Substitutions in a minibinder against a WXG100 family protein

The target was a WXG100 family type VII secretion target from Clostridia.

Target sequence: MASYKSISITFGNALAQAQKLESSAEQMRNASQKLESIEESLRSEWEGESASLYLQKCDALKQKLEKTAGDLVQIAAVIRKSAKSYRDAEIKALQAIATKGKG

Starting binder: LREVERRYRELTRRAEAILRASGDAFPRDYRVLVKLIQLAEVMVDLARKTDNPEIRQAAEDVARKHLRWGEAFAEDLEKRVRAAN

Folding the sequences together gives this model.
């Protein structure tokens, strides 16, 4: 049977997992911004078909980083919502036991 | 990650050697090489900082792609510097 302490620890662990995913997404977004800044500088300096091909590949990698970061944020949001729903359901069950015993 | 870190450091040393050998002879090409190295550095730094192994592997894969282009550019620039000297 779950206790308030057990429920709190499980909820806290889930929040820590969500926070790690959000931190990872922030790191990826920061990397993507740095790539964009360098790419813009490179476009003004490097000319030719090789440069164009390379920069197209860089844009694809940047888009993948941005998509992955967005996916991590969405996963973190699901974890937060699921953990809250679980915590609320277990507390409600404990309250129902306490009410039934009195009543 | 050790492989991409080693290649990144080696490419940086190659760029420094190119500058030493060429001086101001190839300023635009040198700036391009530096920027290609900086693109690799972004991914190496992400791989160093993350505690997520899947993100680390992805950053390493991207770093390898950037290093491949930077190494090819450095090799070509080294040949042009030698031909000019």
């Amino acid at each position: 049977m779950a206790s308030y302490k057990s429920i709190s620890i499980t909820f806290g662990n889930a929040l820590a997992q969500a926070q790690k995913l959000e931190s990872s997404a922030e790191q990826m977004r920061n990397a993507s911004q740095k790539l964009e800044s360098i790419e813009e500088s490179l476009r003004s300096e490097w000319e030719g078909e090789s440069a164009s091909l390379y920069l197209q590949k860089c844009d694809a990698l940047k888009q993948k980083l941005e998509k992955t970061a967005g996916d991590l944020v969405q996963i973190a949001a699901v974890i937060r919502k699921s953990a809250k729903s679980y915590r609320d359901a277990e507390i409600k069950a404990l309250q129902a036991i306490a009410t039934k015993g009195k009543g | 990650l050790r492989e991409v870190e080693r290649r990144y450091r080696e490419l940086t040393r190659r760029a420094e050697a190119i500058l030493r050998a060429s001086g101001d002879a190839f300023p635009r090409d040198y700036r391009v090489l530096v920027k290609l190295i900086q693109l690799a550095e972004v991914m190496v730094d992400l791989a160093r900082k993350t505690d997520n192994p899947e993100i680390r592997q992805a950053a390493e894969d991207v770093a390898r792609k950037h290093l491949r282009w930077g190494e090819a550019f450095a090799e070509d620039l080294e040949k042009r510097v030698r031909a000019a000297n």

All structures here were computed, and the effect of each substitution was inferred from the predicted interface rather than measured.

The first mutant was R31M+F73Y. In the starting binder, R31 on helix 2 formed a salt bridge with target E45, and F73 on helix 3 rested against target W46. The pair was predicted to be deleterious and was dropped. No reliable binding mode emerged. Methionine cannot form the salt bridge, a plausible cost, but the added hydroxyl at 73 may also have contributed.

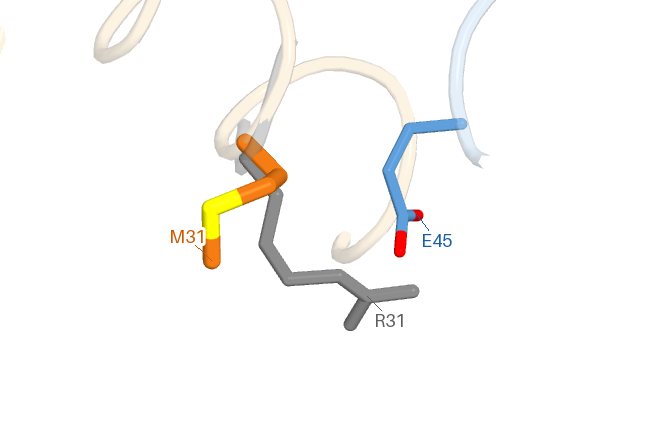
R31M beside target E45, with the old side chain in gray, the new one in orange and the target in blue. Only one of the repeated predictions is pictured each time, with dashes for its possible hydrogen bonds; the text goes by what most predictions agree on, which may be fewer bonds.

K65I+H66W changed neighbours on helix 3, where K65 grazed target L61 and H66 hydrogen bonded to target Y54. The modelled interface deteriorated, so the starting sequence remained the working design. The mutant could not be placed with confidence, leaving it unclear whether either substitution or only their combination was responsible.

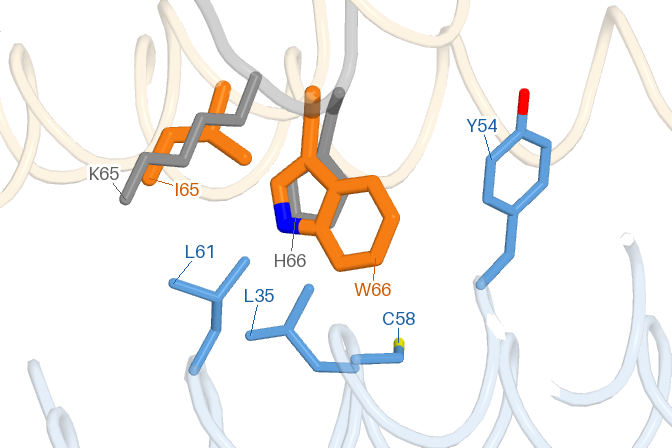
K65I+H66W with target L35, Y54, C58 and L61.

In R2K+L36M, R2 on helix 1 had no consistent contact with the target, while L36 on helix 2 lay against target W46 and Y54. This was predicted to be highly beneficial and became the working design. M36 touched the same two rings, and K2 made no lasting contact. Elsewhere, binder Q38 gained contact with target I38, although binder R28 lost its salt bridge to target E47 and binder K49 approached the like-charged target K34. Flexible methionine probably fitted the aromatic surface better than branched leucine, but it was not tested alone.

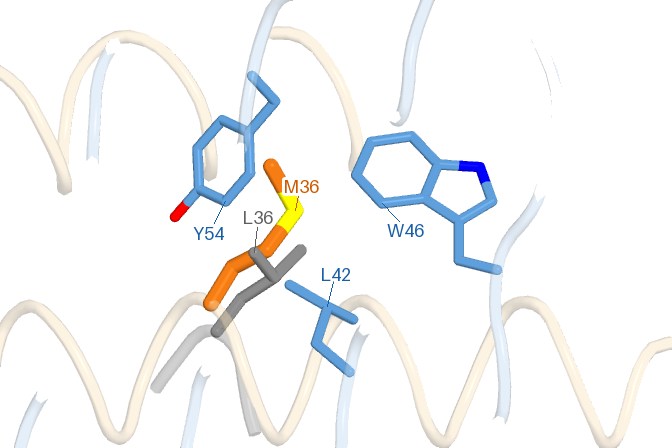
L36M with target L42, W46 and Y54.

V42F replaced a helix 2 valine that sat among target A31, K34 and L35. It was predicted to weaken binding greatly, and valine stayed. There was no dependable model of the complex, but the likely explanation was that the helices ran too close here to admit a phenyl ring.

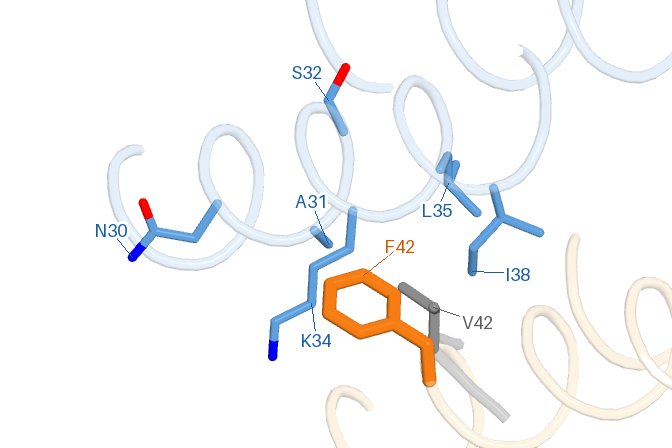
V42F overlaid on the earlier design's pose, with target N30, A31, S32, K34, L35 and I38.

L46S+T50S altered the end of helix 2 and the following loop. L46 had leaned on target Q27, and T50 had brushed target S24 and Q27. The modelled interface deteriorated sharply, and neither serine was kept. S46 only skimmed target A31, as S50 did target M28. Binder I55 picked up target K64, L65 and T68, but binder H66 lost its hydrogen bond to target Y54. Losing leucine's nonpolar bulk may have unsettled the packing, though the two effects could not be separated.

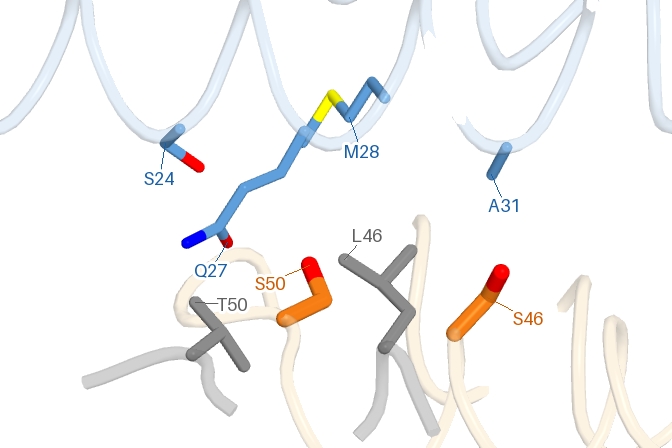
L46S+T50S with target S24, Q27, M28 and A31.

T50N+H66W combined the same lightly engaged loop position with H66, which now touched target C58 as well as bonding to Y54. The result was predicted to be neutral, and the working design was unchanged. N50 hydrogen bonded to target S24 and Q27, while W66 lay against target L35, C58 and L61. These contacts may have offset the lost histidine bond. Tryptophan could therefore be accommodated at 66, at least in this background.

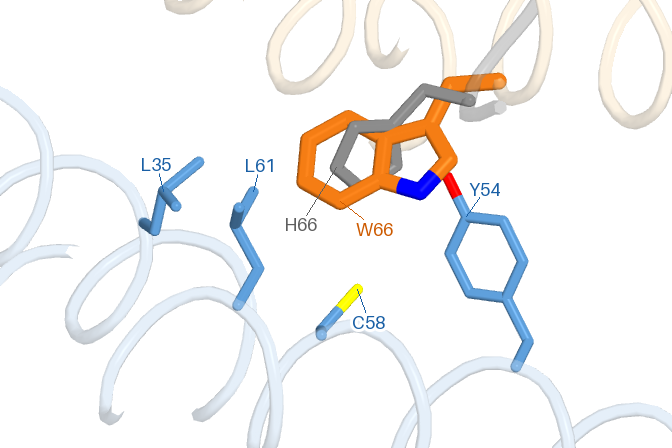
H66W with target L35, Y54, C58 and L61.

T50Y changed only the loop threonine, at the edge of target S24 and Q27. Predicted to be severely damaging, it was discarded. No trustworthy pose was obtained. Since asparagine had been accommodated, the much larger ring may have crowded the target helix or distorted the binder's turn.

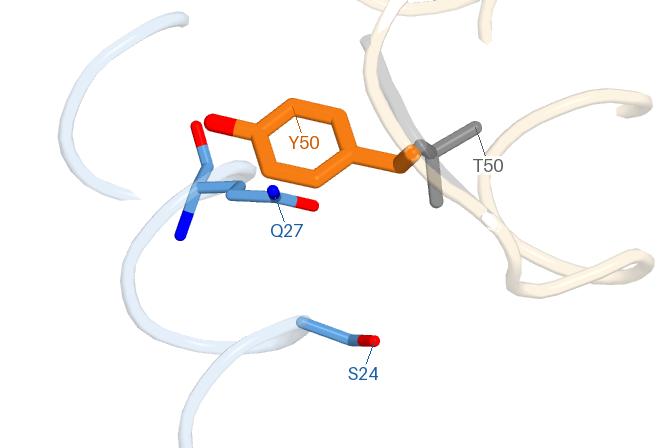
T50Y overlaid on the earlier design's pose, with target S24 and Q27.

Next came K35N on helix 2. The lysine stretched across target I38, S41 and L42 and hydrogen bonded to that serine. The substitution was predicted to be strongly deleterious, so lysine was retained. The mutant's placement was uncertain, but asparagine presumably lacked the reach to supply either the same packing or the same polar contact.

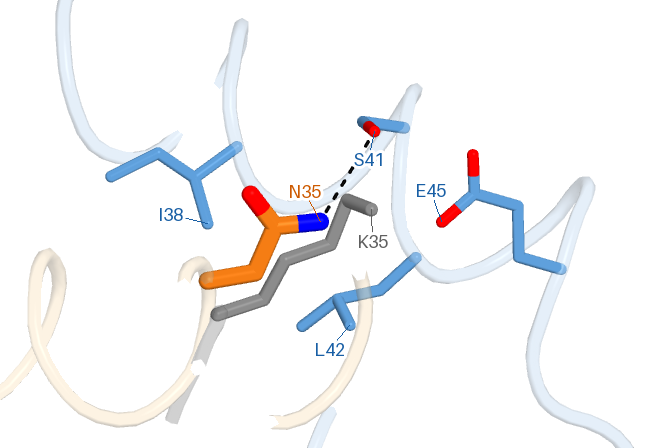
K35N with target I38, S41, L42 and E45.

K65V replaced the helix 3 lysine lying against target L61. The modelled interface improved greatly, and this became the working design. V65 contacted both K57 and L61 of the target, while binder R28 traded packing against target E45 for a hydrogen bond to its backbone. Valine plausibly suited the nonpolar patch while removing a positive charge near target K57. Isoleucine would also have removed that charge, but it had been tried only alongside H66W and before L36M, so the comparison was not clean.

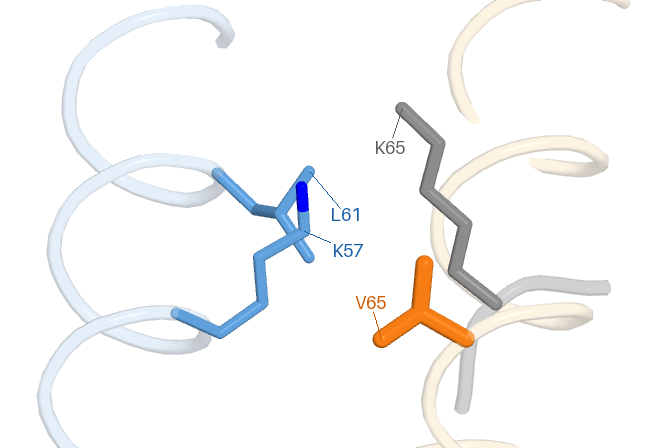
K65V with target K57 and L61.

V42Y returned to the valine nestled among target A31, K34 and L35. Binding was predicted to weaken substantially, and the substitution was rejected. As with phenylalanine, no convincing complex emerged. Both aromatic residues had been tested alone, which supported the inference that space at 42 was tight.

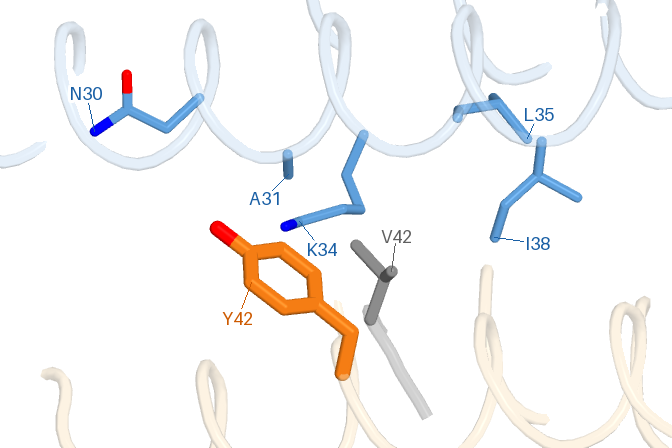
V42Y with target N30, A31, K34, L35 and I38.

In L46M+A58S, L46 had contacted target Q27, and A58 on helix 3 had only just reached target L65. The pair was predicted to be tolerated without a clear gain and was not carried forward. M46 lay against target M28 instead, and S58 remained marginal to target L65. Set beside the earlier serine mutant, this suggested that nonpolar bulk at 46 mattered more than exact shape.

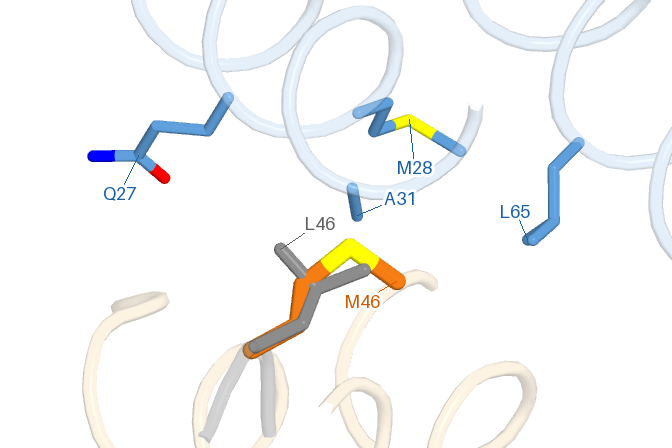
L46M with target Q27, M28, A31 and L65.

M36H+M43D exchanged two helix 2 methionines, M36 against target W46 and Y54, and M43 against target L35 and L65. This was predicted to be highly damaging, and both methionines stayed. H36 kept its aromatic partners and added a hydrogen bond to target Y54, but D43 scarcely reached target L35 and L61, and binder V65 lost its hold on target K57 and L61. A carboxylate among leucines seemed the likelier problem, because removing water from a charge is costly, although histidine could not be cleared.

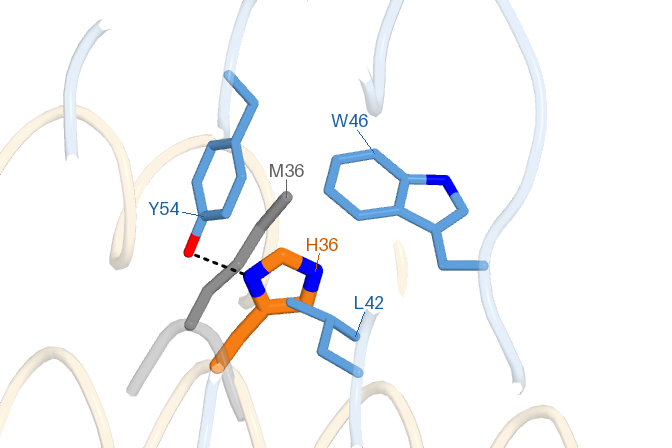
M36H with target L42, W46 and Y54.

V32T+M43E changed V32, which touched target L42 and W46 from helix 2, together with the methionine facing target L35 and L65. The modelled interface deteriorated, and the mutant was set aside. T32 preserved valine's contacts, whereas E43 made only glancing contact with target L35. This again pointed to an acid being poorly suited to 43, though threonine's hydroxyl may have carried its own cost in nonpolar surroundings.

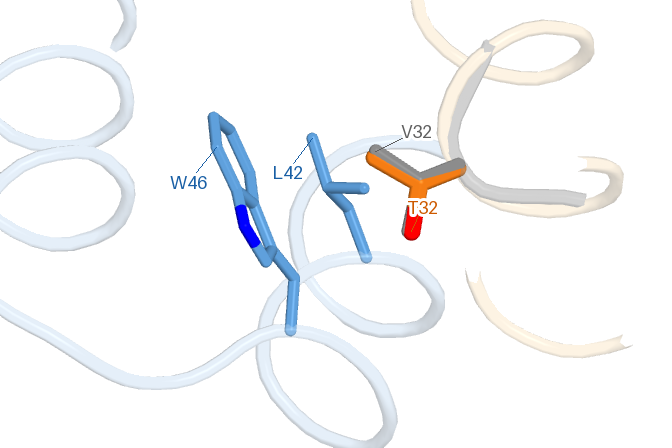
V32T with target L42 and W46.

K35L replaced the lysine spanning target I38, S41 and L42, which in this working design also formed a salt bridge with target E45. It was predicted to weaken binding markedly and was not adopted. L35 kept the packing partners but lost the salt bridge, and a new one between binder R28 and target E45 apparently did not compensate. Together with K35N, this suggested that lysine's charged tip mattered along with its long carbon chain.

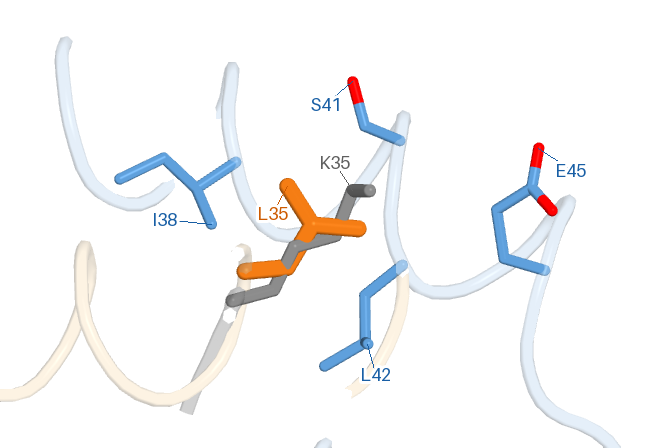
K35L with target I38, S41, L42 and E45.

E54I+I55A lay near the start of helix 3, where E54 had no persistent target contact and I55 touched target M28. The pair was predicted to be advantageous and became the working design. A55 still contacted target M28, and I54 brushed target T68. Binder L39, L46 and N52 gained contacts with target E39, A31 and L72, respectively. A smaller residue at 55 may have let the helices settle closer, but neither substitution was isolated.

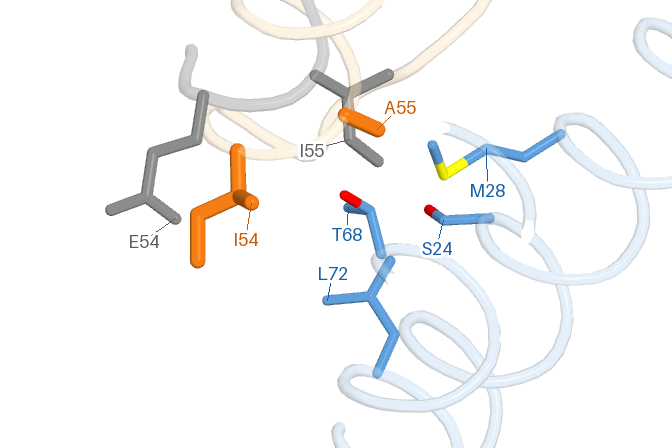
E54I+I55A with target S24, M28, T68 and L72.

M36Q+A58Q changed the methionine against target W46 and Y54 and an alanine that grazed target M28 and L65. The outcome was predicted to be neutral, so the working design stood. Q36 retained only target Y54, while Q58 reached target K64, L65 and T68 and hydrogen bonded to that threonine. Binder D61 lost its salt bridge with target K64, and binder L39 lost contact with target E39. Gains at 58 may have balanced these losses.

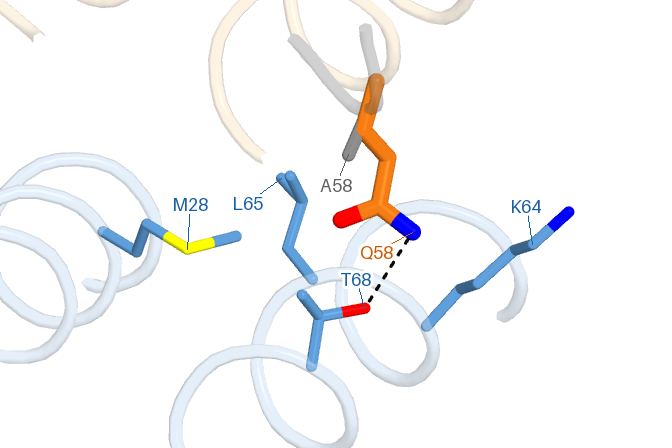
A58Q with target M28, K64, L65 and T68.

The best design overall carried R2K+L36M+E54I+I55A+K65V, and its interface was confidently modelled and much improved over the start.

Final binder: LKEVERRYRELTRRAEAILRASGDAFPRDYRVLVKMIQLAEVMVDLARKTDNPIARQAAEDVARVHLRWGEAFAEDLEKRVRAAN

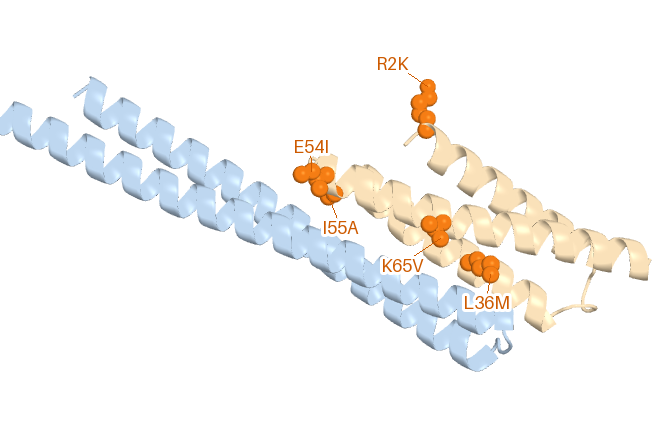
The whole final complex, with the target in pale blue, the binder in pale orange and side chains that differ from the start as orange spheres.

Against this target, the predictions favored a largely nonpolar face on binder helices 2 and 3. Binder V32, M36 and F73 covered target W46, while binder M36, L39, H66 and W69 surrounded target Y54. The preferred side chains were a flexible methionine at 36, a compact valine at 42, sizeable nonpolar residues at 43 and 46, valine rather than lysine at 65, and isoleucine at 54 paired with alanine at 55. Of these, only the preferences at 42 and 65 rested on single substitutions. At the polar edge, the predictions strongly favored lysine at 35, which joined binder R31 in pairing with target E45.

The predictions disfavored aromatic rings at 42, tyrosine at 50 and shorter, uncharged residues at 35. With the weaker evidence of paired substitutions, they also argued against acids at 43, serines at both 46 and 50, and R31M+F73Y. Mutants with new hydrogen bonds from 36, 50 or 58 brought no net predicted gain, so close nonpolar fit and well-placed charge appeared to be the better priorities.